User: How can a nanobody grip a site that mixes acidic loops, an exposed strand edge and charged helices? The target is a SprT-like domain-containing protein from Nostocales, possibly one domain of it.

Target sequence: MEDWQVFCTQWQQRLKLQDWDVNVKIVSLREMGESLSGSVTYNIGKKIADIKLIKPEDYPCDSMRPQDMEETLVHELLHLHFAPLGIENDTPEQLAEEQAINALAKALIQFKRSTTPMENFPEG

Starting nanobody: QLQLVESGGGLVQAGGSMRLSCAASRNVYGFYVGWHRQAPGKQRELVAKIHREYIDEADSVKGRFTISRDNTKNTVYLQMNSLKVEDTAVYYCAARGRRQMDKYWGQGTQVTVSS

Here is the predicted structure of the unmutated complex.
Amino acid sequence: MEDWQVFCTQWQQRLKLQDWDVNVKIVSLREMGESLSGSVTYNIGKKIADIKLIKPEDYPCDSMRPQDMEETLVHELLHLHFAPLGIENDTPEQLAEEQAINALAKALIQFKRSTTPMENFPEG
Amino acid sequence: QLQLVESGGGLVQAGGSMRLSCAASRNVYGFYVGWHRQAPGKQRELVAKIHREYIDEADSVKGRFTISRDNTKNTVYLQMNSLKVEDTAVYYCAARGRRQMDKYWGQGTQVTVSS
Repeated sequence: MEDWQVFCTQWQQRLKLQDWDVNVKIVSLREMGESLSGSVTYNIGKKIADIKLIKPEDYPCDSMRPQDMEETLVHELLHLHFAPLGIENDTPEQLAEEQAINALAKALIQFKRSTTPMENFPEG
Repeated sequence: QLQLVESGGGLVQAGGSMRLSCAASRNVYGFYVGWHRQAPGKQRELVAKIHREYIDEADSVKGRFTISRDNTKNTVYLQMNSLKVEDTAVYYCAARGRRQMDKYWGQGTQVTVSS
């Protein structure tokens, strides 16, 4: 069983977000409320944030979109760097932010996985 | 700033219907808007929510309550059918921006269902 709060703390260090207090919760599709694999809400002044990640059993049965919870976590964390811009919903700026974060999250995950020493499987 | 004003509450017989309105001071299409209720001595609970085209209703009211939005009037509705005495509560409209943690709240409107 993975501890997503620990993964979050580790990624905060890599992303230079240690000044944020981030809580991670695994949620159902129903609780998420839309076709999103992750979400983040925050208070910039207090530097607190809540990240929700969809639980694996609620991912769409259509596997044409690879399910990568760690990449989703990185994607949501990256929004914290952009938060001071105050980007409004449904704007070209929001689209640009999402596209940039998608690309950065993918690249950061690939880099992390290509530089991690080969791990031994935990004793079951 | 976003201001929310609820209306449409009152007294209704069990089995009856009522529609609540939440008038917003601006367009709320991109906002997460929800109806919450608080019965005496109980915690406030989410009843239904809407964001863009996404709608969800709590299990306790599914099939009986319907949330909707009229963007031309900046108003979100809660249609309540087949009302039960246990639906008696103060109903609140709340909204937040997509990534905002904190919500804007209305003043509440009382709904009383008599047997």

Reply: Polar groups give up water when a binder covers them, so they need suitable partners in return. Every structure and outcome here is a computed expectation, and real binding may differ. Numbering runs sequentially along each chain and follows no antibody scheme. Each step is compared with the parent sequence, meaning the best design so far.

User: What happens with Arg99 to Lys, in the binder's CDR3?

Reply: The modelled interaction gets weaker, so arginine stays. Arg99 lies against target Val40, Tyr42 and His79, pairs its backbone with that of Tyr42, hydrogen-bonds to His79 and forms salt bridges with Glu76 and Glu98. The lysine variant cannot be placed reliably, which suggests that positive charge alone does not replace arginine's reach and flat end group.

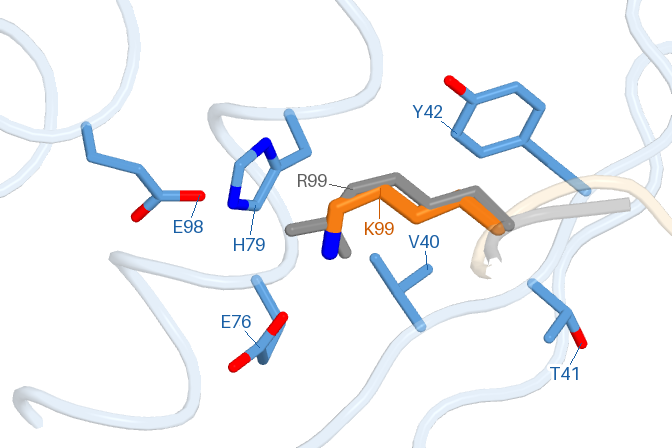
Binder Arg99 to Lys, with the old side chain gray, the new one orange and target residues blue, including Tyr42, Glu76, His79 and Glu98. In every panel, a dashed line is a polar contact in that particular model; a bond that most other predictions lack is treated as absent in the text.

User: And Glu57 to Tyr, in CDR2?

Reply: It is predicted to be tolerated, with no gain, and is not carried forward. Neither residue holds a steady contact with the target at this step, which probably explains the indifference.

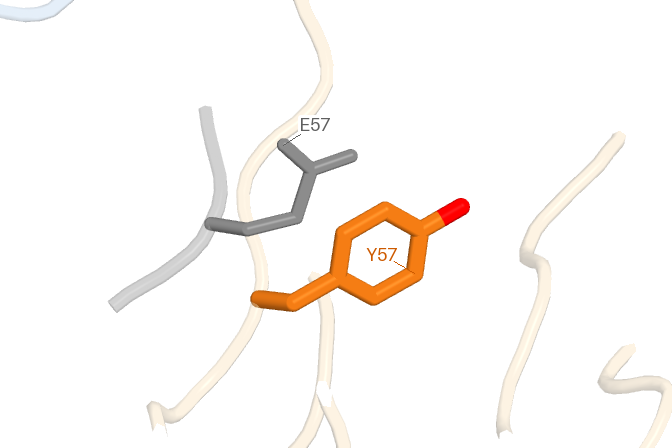
Binder Glu57 to Tyr, with no target residue close enough to draw.

User: What about Met101 to Ile, in CDR3?

Reply: This variant is expected to be a much weaker binder and is dropped. Met101 rests across target Thr41, Tyr42, Ile48, Ala49 and Asp50, and its backbone hydrogen-bonds to that of Tyr42. With isoleucine, no dependable binding arrangement emerges. Both are hydrophobic, but isoleucine branches near the backbone and may not follow this surface as flexible methionine can.

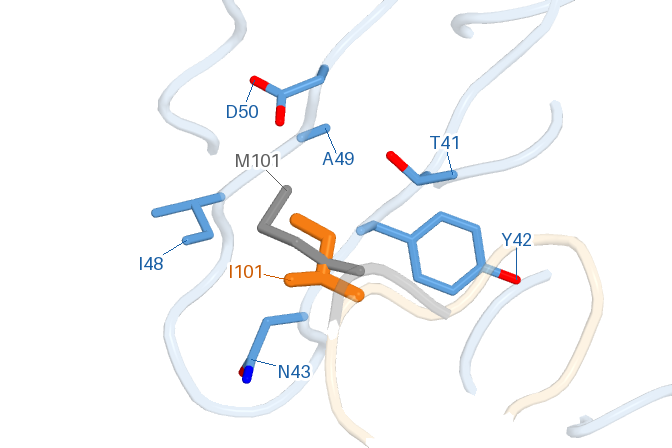
Binder Met101 to Ile beside target Thr41, Tyr42, Ile48 and Asp50.

User: How does the neighbouring Gln100 to Ser fare?

Reply: The modelled interaction is about unchanged, and the parent sequence keeps glutamine. Gln100 only grazes target Thr41 and Tyr42, and serine grazes just Tyr42. Although it sits between two closely engaged residues, this side chain seems to contribute little.

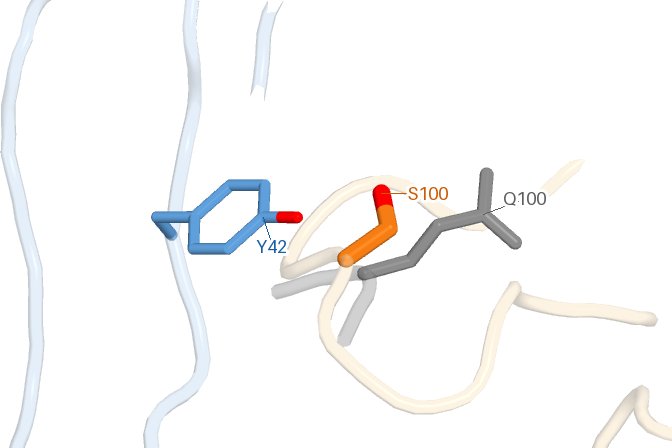
Binder Gln100 to Ser near target Tyr42.

User: What does Met101 to Tyr do?

Reply: It is predicted to be severely damaging, so methionine stays. Methionine's fit across the target strands around Thr41 and Ile48 gives way to an uncertain placement of the nanobody. A large, rigid ring may be hard to accommodate here.

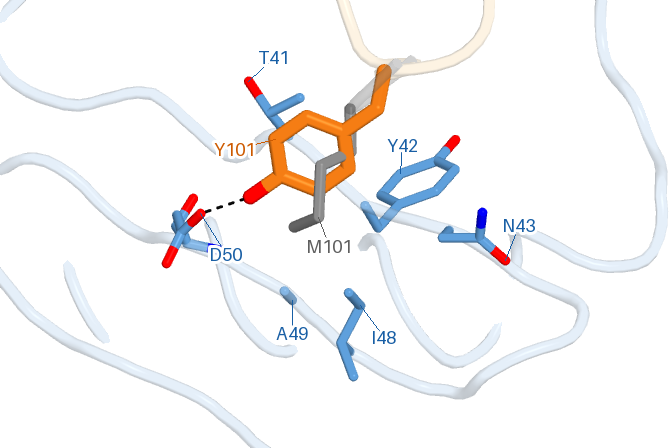
Binder Met101 to Tyr with target Thr41, Tyr42, Asn43, Ile48 and Asp50.

User: And Arg99 to Pro?

Reply: The modelled interaction gets far weaker, and proline is rejected. No trustworthy complex is available to inspect. Proline lacks a backbone NH and restricts the loop's shape, so it plausibly disturbs the pairing with target Tyr42, while also removing the side chain that reaches target Glu76 and Glu98.

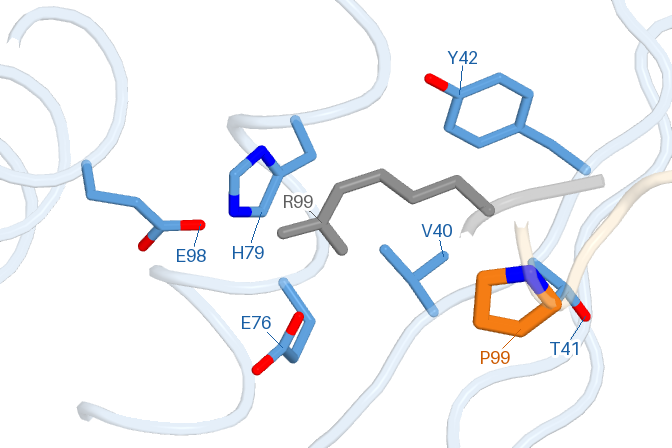
Binder Arg99 to Pro, laid onto the parent's pose, near target Tyr42, Glu76, His79 and Glu98.

User: What comes of Asp102 to Glu, in CDR3?

Reply: This substitution is predicted to be advantageous and enters the parent sequence. Asp102 hydrogen-bonds to target Asn43, whereas glutamate, with the same charge and an extra methylene, only brushes it at this step. The contacts do not explain the gain.

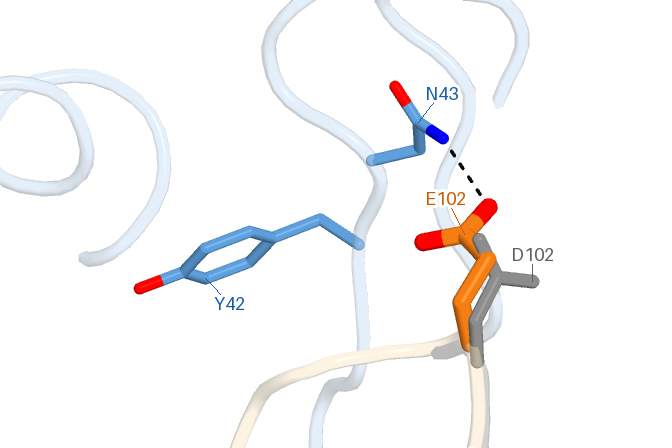
Binder Asp102 to Glu beside target Tyr42 and Asn43.

User: How about Arg99 to Tyr?

Reply: The variant is expected to be a stronger binder, and Tyr99 is carried forward. Tyrosine preserves the packing against target Val40, Tyr42 and His79 and the backbone pairing with Tyr42. It trades arginine's salt bridges and His79 hydrogen bond for hydrogen bonds to target Gln94 and Glu98. Taken with lysine and proline, this suggests that a long side chain with a flat face and a polar tip matters more than charge.

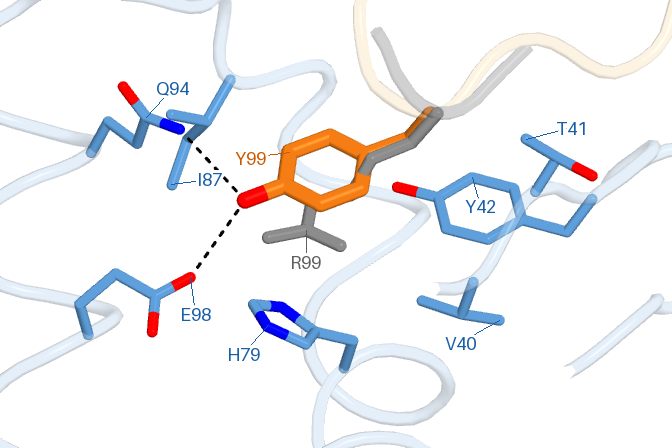
Binder Arg99 to Tyr among target Val40, Tyr42, His79, Gln94 and Glu98.

User: What is the effect of Tyr32 to Glu, in CDR1?

Reply: It is predicted to be highly damaging, and tyrosine remains. Tyr32 both leans on target Glu34 and hydrogen-bonds to it, while the variant finds no convincing position. Glutamate removes the ring and the hydrogen-bond donor, and would probably set one negative charge against another.

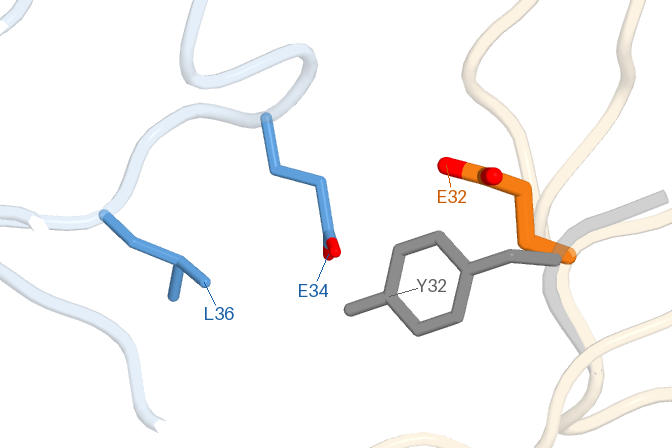
Binder Tyr32 to Glu near target Glu34 and Leu36.

User: And the binder's Arg98 to Glu, in CDR3?

Reply: A much weaker binder is expected, so arginine is retained. Arg98 rests against target Asn89, and with glutamate the docking becomes uncertain. Charge reversal near an acidic target loop may be unfavorable, though the loss of arginine's shape could matter as much.

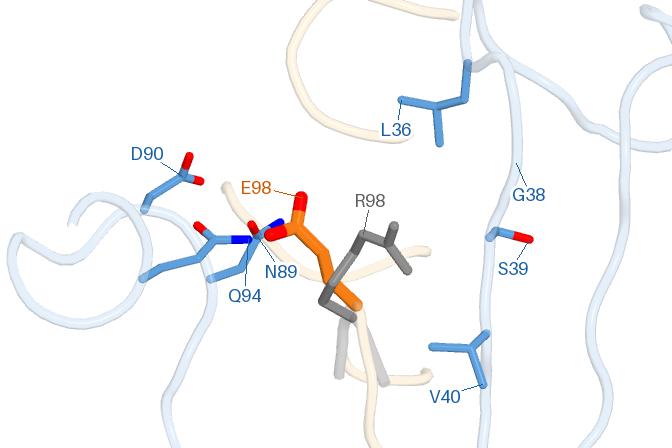
Binder Arg98 to Glu, laid onto the parent's pose, near target Asn89, Asp90 and Gln94.

User: What about Met101 to Glu?

Reply: The modelled interaction gets much weaker, and the substitution is discarded. The variant has no reliable geometry to compare with methionine's. Glutamate is also fairly long and flexible, but it would bring a charge beside the target's hydrophobic Ile48 and acidic Asp50, which is likely to be costly.

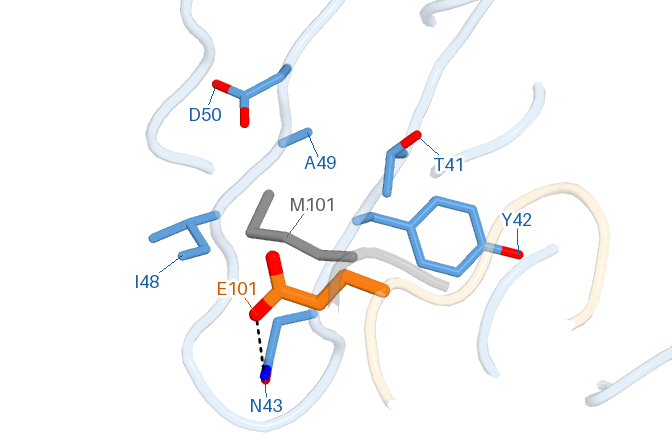
Binder Met101 to Glu beside target Thr41, Ile48, Ala49 and Asp50.

User: How does Gly30 to Ala fare, in the binder's CDR1?

Reply: It is predicted to be tolerated, without an advantage, so glycine stays. Gly30 hydrogen-bonds through its backbone to target Asn89, whereas alanine packs against that residue. One modest contact appears to stand in for the other.

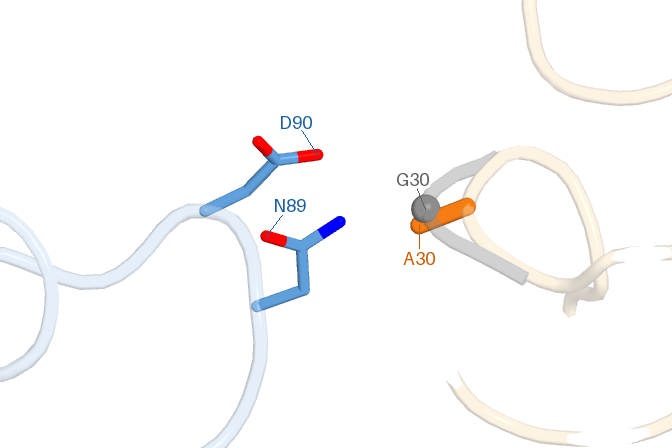
Binder Gly30 to Ala near target Asn89 and Asp90.

User: What happens with His51 to Ile, in CDR2?

Reply: The modelled interaction gets stronger, and Ile51 joins the parent sequence. Histidine hydrogen-bonds to target Glu34 and Asn89, while isoleucine simply sits against Glu34. Nearby, binder Lys49 gains a hydrogen bond to the backbone of target Arg30, binder Arg52 a salt bridge to Glu34, and binder Tyr54 contact with Gly33. Binder Tyr99 loses its contact with target Val40. The benefit may come from this part of the nanobody settling differently against the target.

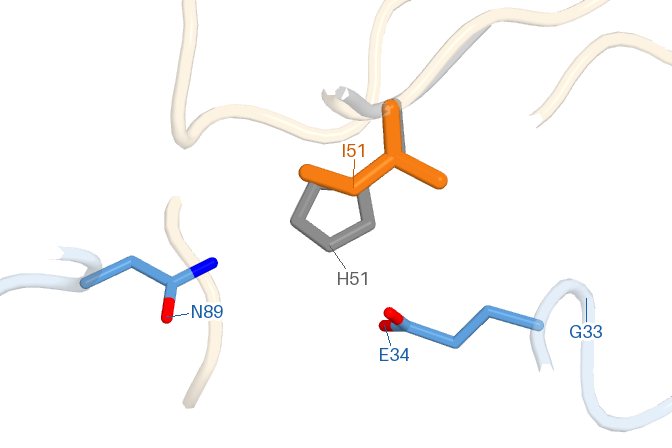
Binder His51 to Ile with target Gly33, Glu34 and Asn89.

User: And Asp56 to Glu, in the same loop?

Reply: This one is predicted to be damaging, so aspartate is kept. Asp56 lies against target Arg30 and forms a salt bridge with it, but glutamate makes no lasting target contact. Binder Lys49 and Glu57 also lose their hydrogen bonds to Arg30, although Tyr99 regains target Val40. Since the charge is unchanged, this network seems to depend on the shorter side chain.

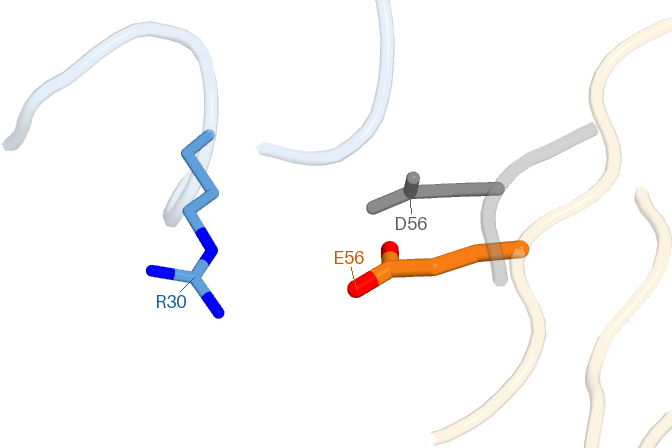
Binder Asp56 to Glu beside target Arg30.

User: What does Arg96 to Leu do, in CDR3?

Reply: The variant is expected to be a far weaker binder and is set aside. Arg96 makes only glancing contact with target Thr41, yet leucine leaves the complex poorly defined. That contact does not explain so large a loss, and arginine may instead support the shape of CDR3.

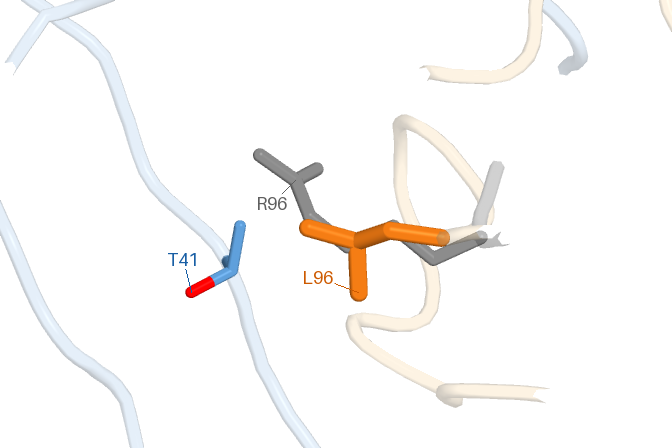
Binder Arg96 to Leu, laid onto the parent's pose, near target Thr41.

User: How about Tyr54 to Thr, in CDR2?

Reply: The modelled interaction holds about steady, and the parent sequence keeps tyrosine. Its ring covers target Gly33 and Glu34, while threonine scarcely reaches Gly33. This packing appears dispensable, so a visible contact need not be an important one.

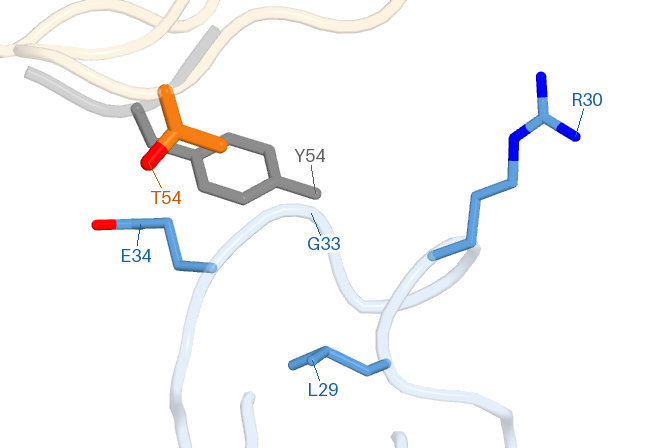
Binder Tyr54 to Thr near target Leu29, Arg30, Gly33 and Glu34.

User: What does Met101 to Tyr do in the current parent sequence?

Reply: It is predicted to be damaging, though less severely than before, and methionine stays. With Ile51, Tyr99 and Glu102 present, the variant has a defined position. The ring contacts target Thr41, Tyr42, Asn43, Ile48 and Asp50, and the residue hydrogen-bonds to Thr41 and Asp50, but its backbone pairing with Tyr42 is gone.

Elsewhere, binder Arg98 gains a salt bridge to target Glu98, and Tyr99 regains target Val40. However, binder Lys49, Tyr99 and Glu102 lose hydrogen bonds to target Arg30, Gln94 and Asn43, respectively. Making room for the ring seems to cost more than its new contacts return.

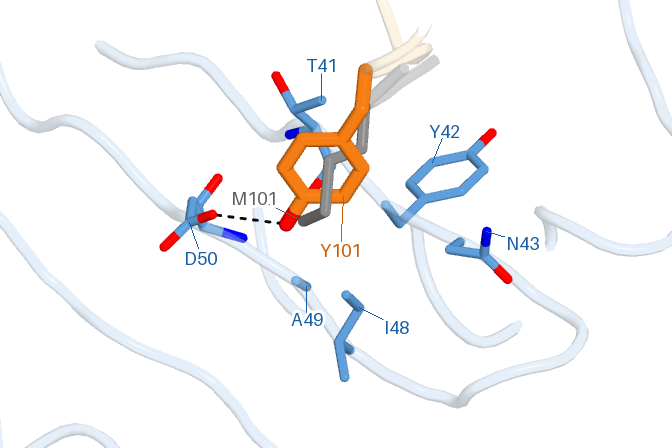
Binder Met101 to Tyr among target Thr41, Tyr42, Asn43, Ile48 and Asp50.

User: And the binder's Arg98 to Tyr?

Reply: The modelled interaction gets far weaker, so Arg98 remains. Arginine lies against target Asn89, whereas the tyrosine variant cannot be positioned with any certainty. Because neutral tyrosine fares badly as glutamate does, repulsion alone is an unlikely explanation. The position may need arginine's positive charge, its flexible reach or both.

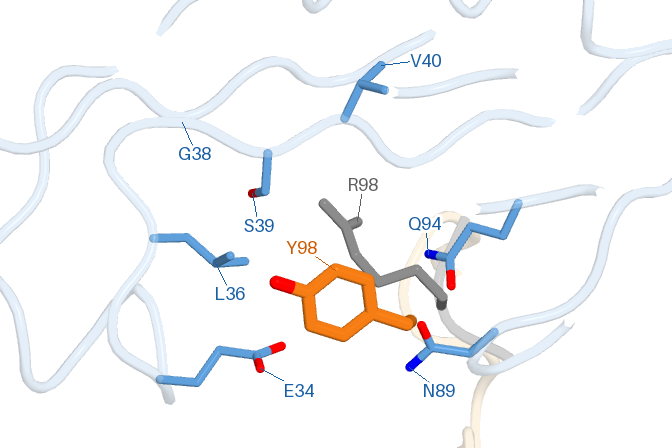
Binder Arg98 to Tyr, laid onto the parent's pose, near target Leu36, Val40, Asn89 and Gln94.

User: Which design ranks highest overall?

Reply: The one combining His51 to Ile, Arg99 to Tyr and Asp102 to Glu. It is expected to be a much stronger binder than the start, and its interface is predicted with confidence.

Final nanobody: QLQLVESGGGLVQAGGSMRLSCAASRNVYGFYVGWHRQAPGKQRELVAKIIREYIDEADSVKGRFTISRDNTKNTVYLQMNSLKVEDTAVYYCAARGRYQMEKYWGQGTQVTVSS

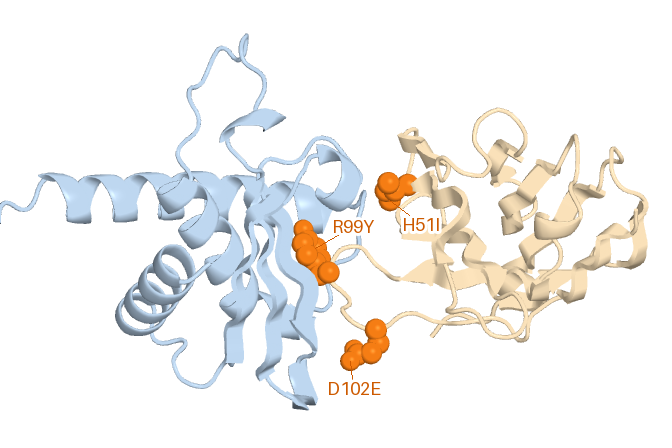
The whole final complex, with the target pale blue, the binder pale orange and the side chains that differ from the start as orange spheres.

User: So what does this target want from a binder?

Reply: The predictions favor a CDR3 that pairs its backbone with target Tyr42 through binder positions 99 and 101. Position 99 does best with tyrosine, whose ring meets target Tyr42 and His79 and which hydrogen-bonds to Gln94 and Glu98. Position 101 favors flexible, unbranched, nonpolar methionine. Glutamate is preferred at 102 and hydrogen-bonds to target Asn43 in the final design. Binder Arg96 and Arg98 appear important despite their sparse contacts.

Around target Glu34, the predictions favor binder Tyr32 for its ring and hydroxyl and Ile51 for nonpolar packing, with Arg52 bridging to target Glu34 and Asp90. Target Arg30 is better matched by the short aspartate at binder position 56. Binder positions 30, 54, 57 and 100 each tolerate the one alternative tried.

On the binder, the predictions argue against proline or lysine at 99, branched, aromatic or acidic replacements at 101, an acid at 32, a longer acid at 56, and giving up the arginines at 96 and 98.